# Side-chain changes in a nanobody against a staphylococcal SarA/Rot regulator

A lone phenylalanine, following a run of lysines, distinguished the binding site on this target, a SarA/Rot family transcriptional regulator from Staphylococcus. All structures and binding effects described here were computed, and would need confirmation by experiment.

Target sequence: VKKFFRDTKKKFNLNYEEIYILNHILRSESNEISSKEIAKCSEFKPYYLTKALQKLEELELVSKKRSLEDERTVIVIVTDSQKANIHKLISELEEYIKN

Starting nanobody: QVQLQESGGGLVQAGGSLRLSCTTSGFTAAILVDSWFRQAPGEEREFVGAIRVKSGSTDYADSVKGRFTISRDNAKNTFYLQMNSLKTEDTAVYYCAKSRSEDDVDDPDTYVYWGQGTQVTVSS

Structure prediction before any mutation:
Amino acid sequence: VKKFFRDTKKKFNLNYEEIYILNHILRSESNEISSKEIAKCSEFKPYYLTKALQKLEELELVSKKRSLEDERTVIVIVTDSQKANIHKLISELEEYIKN
Amino acid sequence: QVQLQESGGGLVQAGGSLRLSCTTSGFTAAILVDSWFRQAPGEEREFVGAIRVKSGSTDYADSVKGRFTISRDNAKNTFYLQMNSLKTEDTAVYYCAKSRSEDDVDDPDTYVYWGQGTQVTVSS
Repeated sequence: VKKFFRDTKKKFNLNYEEIYILNHILRSESNEISSKEIAKCSEFKPYYLTKALQKLEELELVSKKRSLEDERTVIVIVTDSQKANIHKLISELEEYIKN
Repeated sequence: QVQLQESGGGLVQAGGSLRLSCTTSGFTAAILVDSWFRQAPGEEREFVGAIRVKSGSTDYADSVKGRFTISRDNAKNTFYLQMNSLKTEDTAVYYCAKSRSEDDVDDPDTYVYWGQGTQVTVSS
């Protein structure tokens, strides 16, 4: 599985953690998802989670804000438009992998 | 469905100028590089130049440096190739392309979307 994602990185510039987070977002009904929730579900170490979220924000696929309850926790924010874009990107990735 | 469409190609005399446009429709999130390639008959597709979407930094093939310039117009979802001081060697089909990676911008295998191509013919 990890080897498989490595082979697609050249074309999509996404690694395992980033793809995991995008799929998590697609399964969520909420437009806001805490980094604490993602960490708990994924078991990613904080460094890798932070790097993945930073890259997804740089790609404009998500936005971030700080949690009001815990300033070390970020809240991942996606608009309906961003969620549609994520869906299309994951669909393209799935199509590429099949070939 | 992402579609890239080149326009602006045609016949021009050596020493002349031409501006190509690449207009994008459809989903383009996570694109980091806009690029131009060209292919002459019987040759492999050749890197012309690229612009990084975030920084605006550019790379050009040595054969076109100083003569060609890439620019972007985000409001129109369009990027351009300004070709000046054209030579007969510049005759080719020109393709626009988009990549999600800033690595290896001169490698066509990094590009996920391609246009159909526009012919540029430079006569002596």

Numbering runs sequentially along each chain, not by an antibody scheme. The target's F12 lay in a helix with K10 and K11, just before the loop residue N13. Target E58, L59, N85, K88, L89 and E92 supplied further helical surface. Each candidate was made from, and compared with, the best design so far, called the parent sequence.

## Candidate 1: R100Y

Predicted affinity with R100Y, in CDR3, was improved. Like arginine, tyrosine packed against target F12 and L89 and hydrogen-bonded through its backbone to N13, but it gave up the salt bridge to E92. An aromatic ring probably suited this hydrophobic patch well enough to outweigh the lost charge pair. The change was carried forward.

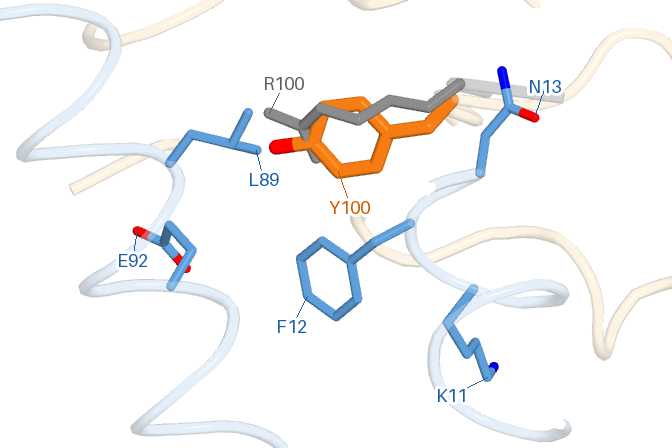
R100Y beside target K11, F12, N13, L89 and E92, with the old side chain gray, the new one orange and target residues blue. Here and below, any dashes link polar atoms that lie close in one sampled model; the description keeps to bonds found in a majority of the models.

## Candidate 2: S101N, E102P, T110I, V112N

This CDR3 variant was predicted to bind more avidly than the parent sequence. Binder S101 and T110 had only grazed the target, whereas N101 hydrogen-bonded to the backbone of target K10 and I110 packed against that lysine. Binder N112 kept valine's contact with target K11 and added a hydrogen bond to its backbone. P102 brushed target N13, where glutamate had made no lasting contact, and binder Y100 gained a hydrogen bond to target E92.

Asparagine amides are good partners for an exposed backbone, which may have helped, although no change was isolated. All four entered the parent sequence.

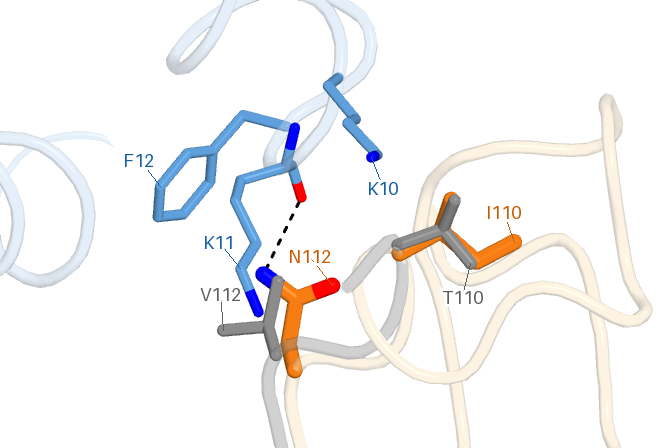
V112N and T110I beside target K10, K11 and F12.

## Candidate 3: A29V, P102I, D109E, N112A

With these changes, modelled binding went down. In CDR3, A112 lacked the amide that had bonded to target K11, and I102 lost proline's light touch on target N13. Binder A30 also left target L59, and Y100 lost its bond to target E92. These losses apparently outweighed new packing by E109 on target K10 and N101 on target N13. Position 29, in CDR1, still touched target N85. The parent sequence was kept.

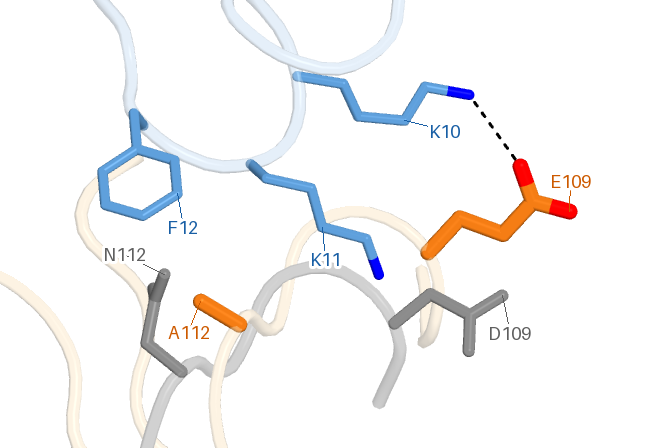
D109E and N112A beside target K10, K11 and F12.

## Candidate 4: F27P, Y100W, N101S, Y113I

Predicted affinity for this set was severely compromised. No reliable binding arrangement emerged, so only the old contacts could be read. In CDR1, F27 had covered target N85, K88 and L89, while binder Y100 and Y113 had bonded to target E92, and N101 to target K10. Replacing so many contacting side chains plausibly disrupted the fit, but the blame could not be divided.

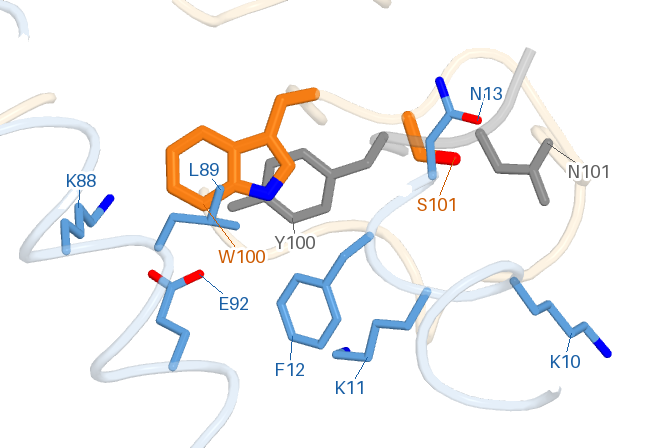
Y100W and N101S with target K10, F12, N13, L89 and E92.

## Candidate 5: A29P, A30S, Y100R, N101G

This variant was expected to bind far less avidly than the parent sequence, and could not be placed confidently on the target. The CDR1 alanines had rested against target N85 and L59; proline would restrict that loop, and serine would bring polarity to a leucine contact. In CDR3, Y100R undid an earlier gain and N101G removed the amide bonded to target K10. Any of these might have contributed.

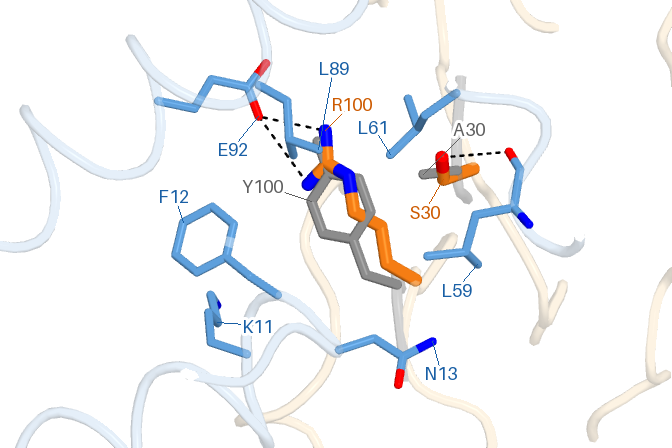
Y100R and A30S with target F12, L59, L61, L89 and E92.

## Candidate 6: A29V, I31L, V53I, Y113N

Computed binding went up with this combination. V29 packed against target N85, as alanine had. Positions 31 in CDR1 and 53 in CDR2 made no persistent contact before or after, and N113 in CDR3 surrendered tyrosine's contacts with target E92. Elsewhere, binder Y100 gained packing on target K11 and D109 a salt bridge to target K10, while Y111 lost its backbone bond to target K11.

The changed residues' own contacts did not explain the gain, which may have come from a shift in the loops. This candidate became the parent sequence.

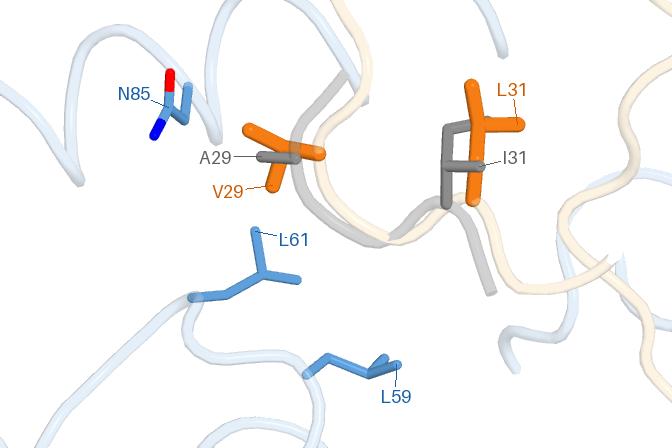
A29V and I31L with target L59, L61 and N85.

## Candidate 7: Y100N, P102M, D107R, D109T

Predicted affinity for these CDR3 changes was greatly reduced, and no dependable complex was obtained. Binder D107 and D109 had both formed salt bridges with target K10, which threonine could not do and arginine might oppose. The ring at position 100 and the proline near target N13 disappeared too, so charge was only one possible cause.

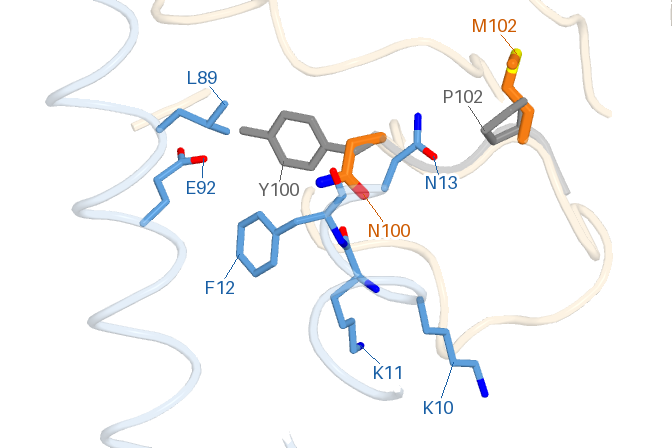
Y100N and P102M laid onto the parent sequence's pose, with target K10, K11, F12, N13, L89 and E92.

## Candidate 8: D109E

The D109E variant was predicted to bind about as well as the parent sequence. The longer acid kept the backbone hydrogen bond to target K11 but lost the salt bridge to K10. That bridge seemed dispensable, perhaps because binder D107 also paired with the lysine. Aspartate was retained.

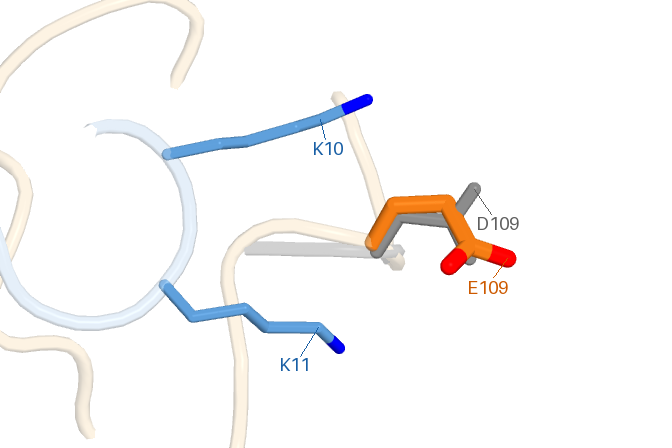
D109E beside target K10 and K11.

## Candidate 9: K54Y, N101L, D107W, D109E

Modelled binding fell sharply with this set, leaving the nanobody's position uncertain. K54 in CDR2 had hydrogen-bonded to the backbone of target E58, while binder N101 and D107 had made polar contacts with target K10. Since D109E alone was tolerated, suspicion fell on the three more hydrophobic replacements or on the combination.

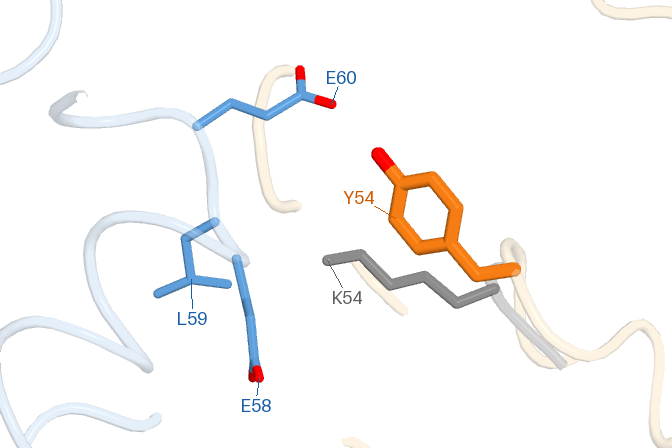
K54Y laid onto the parent sequence's pose, with target E58, L59 and E60.

## Candidate 10: Y100A, N101L, D109E, N112W

Computed affinity for this combination was badly compromised, with no trustworthy structure to inspect. Alanine removed the ring lying against target F12 and L89, while leucine and tryptophan replaced the amides bonded to the backbone of target K10 and K11. These losses were likelier causes than D109E, although their effects were not separated.

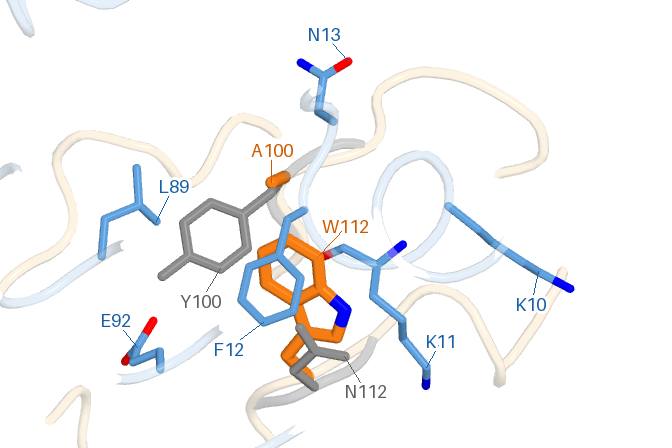
Y100A and N112W laid onto the parent sequence's pose, with target K10, K11, F12, L89 and E92.

## Candidate 11: Y100I

The Y100I variant was expected to bind much less avidly than the parent sequence. This one change was enough to leave the complex without a reliable geometry. Tyrosine had spanned target K11, F12 and L89 and reached E92 with a hydrogen bond. Short, branched isoleucine presumably could not cover that surface, suggesting that hydrophobicity alone was insufficient.

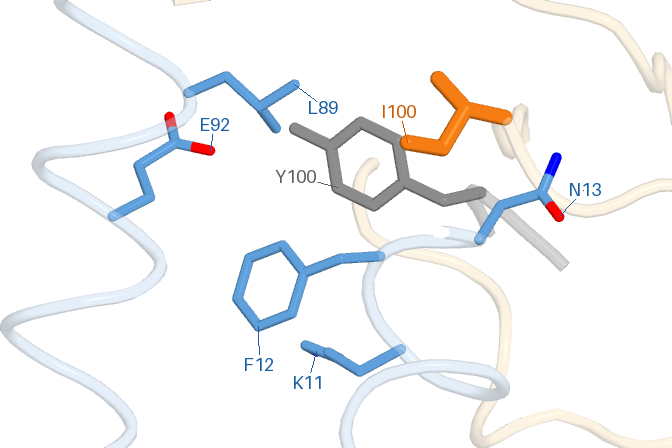
Y100I with target K11, F12, N13, L89 and E92.

## Candidate 12: Y100K

With Y100K, predicted binding went down. Lysine preserved the packing on target F12 and L89 and the backbone bond to N13, and formed a salt bridge with E92. However, both it and binder N112 lost packing on target K11, although binder F27 gained contact with target E92. As with arginine, a long, flexible chain seemed only a partial substitute for tyrosine's flat ring. Y100 stayed.

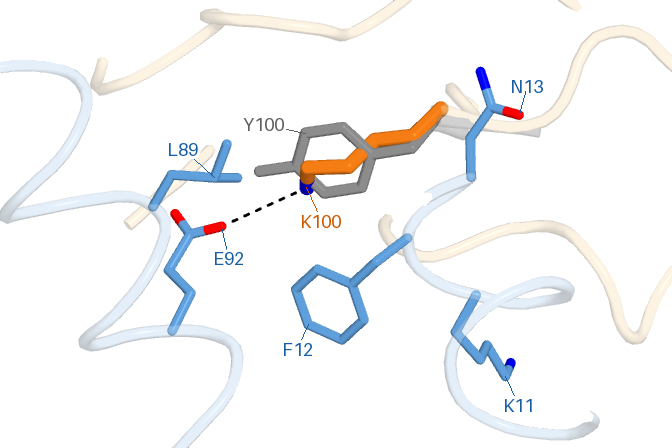
Y100K with target K11, F12, N13, L89 and E92.

## Candidate 13: V29Y, Y100L, P102R, D109L

Predicted affinity for this set was far lower, and the new contacts could not be established. Leucines replaced the tyrosine over target F12 and an acid paired with target K10, while bulkier residues arrived near target N85 and N13. Loss of binder Y100 was a plausible contributor, given the single changes at that position.

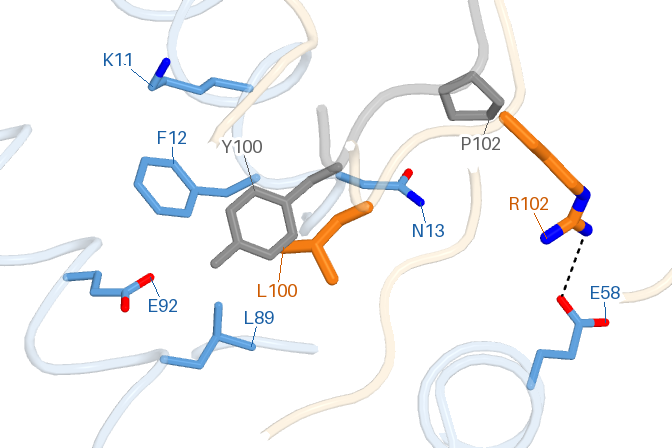
Y100L and P102R with target F12, N13, E58, L89 and E92.

## Candidate 14: L31I, K54R, I110V, N112A

This variant was predicted to bind far less avidly than the parent sequence. R54 still bonded to the backbone of target E58, V110 still packed against target K10, and position 31 remained out of steady contact. A112 touched target K11 without the former hydrogen bond, and binder L32 left target L59. Meanwhile, binder Y111 and N113 gained hydrogen bonds to target K11 and E92, respectively. These modest exchanges did not explain so large a decline.

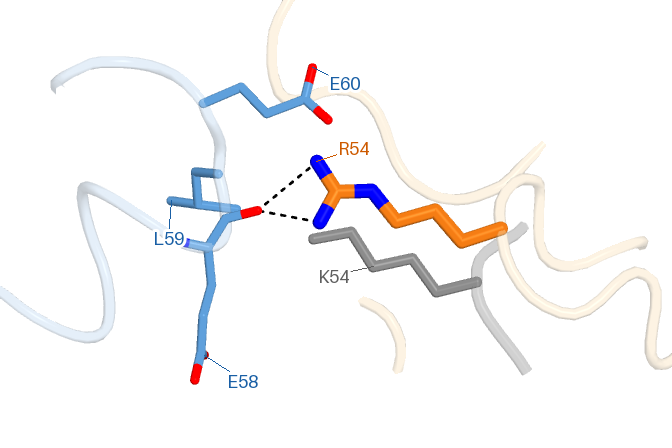
K54R beside target E58, L59 and E60.

## Candidate 15: F27Y

Modelled binding dropped with F27Y in CDR1. Tyrosine kept the packing on target N85 and K88 and added a hydrogen bond to the N85 backbone, but lost contact with target L89. Accommodating the hydroxyl may have drawn the ring away from a more valuable hydrophobic partner. Phenylalanine was kept.

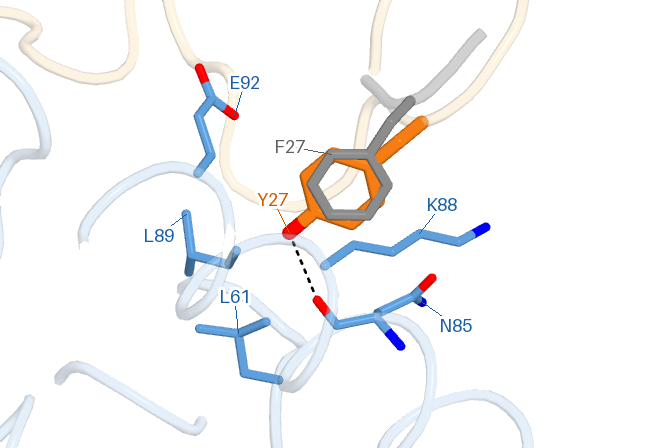
F27Y with target L61, N85, K88, L89 and E92.

## Candidate 16: N112K

Predicted affinity with N112K was essentially unaltered. Lysine lost the hydrogen bond to target K11 but kept the packing, extended it to target F12 and E92, and formed a salt bridge with the latter. Gains and losses apparently balanced, and the parent sequence stood.

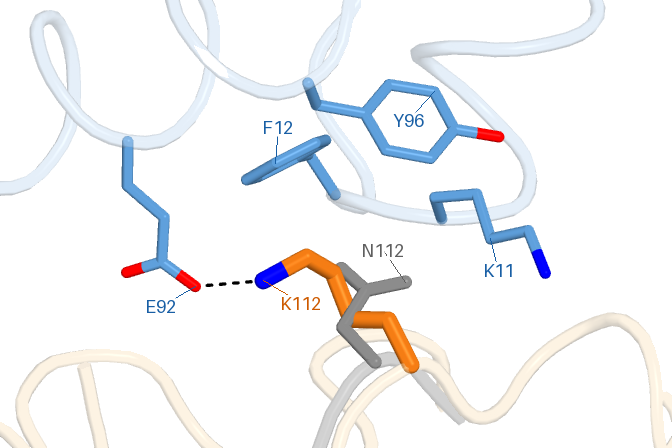
N112K with target K11, F12, E92 and Y96.

## Candidate 17: D107E

The D107E variant was expected to bind about as avidly as the parent sequence. Aspartate's salt bridge to target K10 vanished, and glutamate found no stable partner on the target. Binder D109 may have sufficed to pair with that lysine. The change was not adopted.

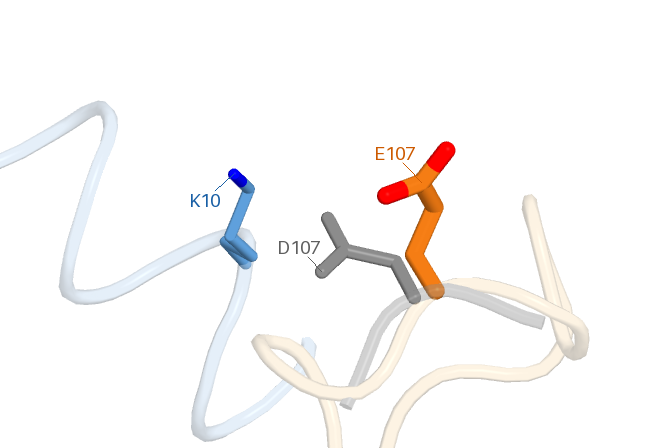
D107E beside target K10.

## The resulting design and the target's preferences

Candidate 6 was the best overall, carrying A29V, I31L, V53I, R100Y, S101N, E102P, T110I, V112N and Y113N. It was predicted to bind far better than the starting nanobody, with moderate confidence in the modelled interface.

Final sequence: QVQLQESGGGLVQAGGSLRLSCTTSGFTVALLVDSWFRQAPGEEREFVGAIRIKSGSTDYADSVKGRFTISRDNAKNTFYLQMNSLKTEDTAVYYCAKSYNPDDVDDPDIYNNWGQGTQVTVSS

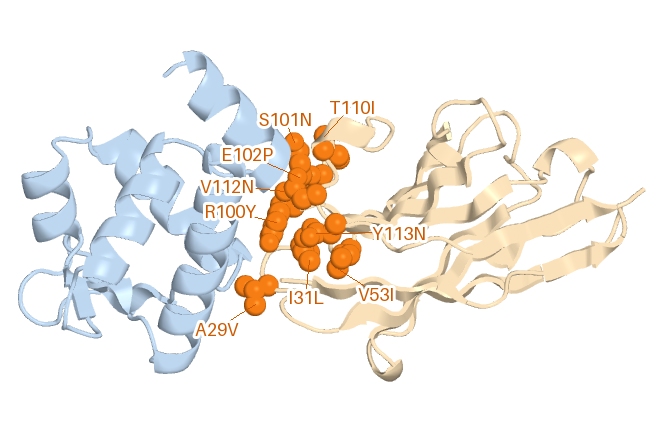
The final complex, with the target pale blue, the binder pale orange and side chains that differ from the start as orange spheres.

The predictions favored two aromatic anchors on the binder: tyrosine at 100, spanning target K11, F12, L89 and E92, and phenylalanine at 27, against target N85, K88 and L89. Isoleucine, lysine and arginine were poorer at 100, as was tyrosine at 27.

Around target K10 and K11, the favored design placed backbone-bonding asparagines at binder positions 101 and 112 and isoleucine at 110, although these arrived together and lysine served about equally at 112. Acids at 107 and 109 complemented target K10, and either one could be lengthened to glutamate. Binder V29, L32 and K54 completed the interface at target N85, L59 and E58, but were never tested singly. Above all, the predictions argued against removing binder Y100, and against combinations that stripped away the polar partners of target K10 and K11.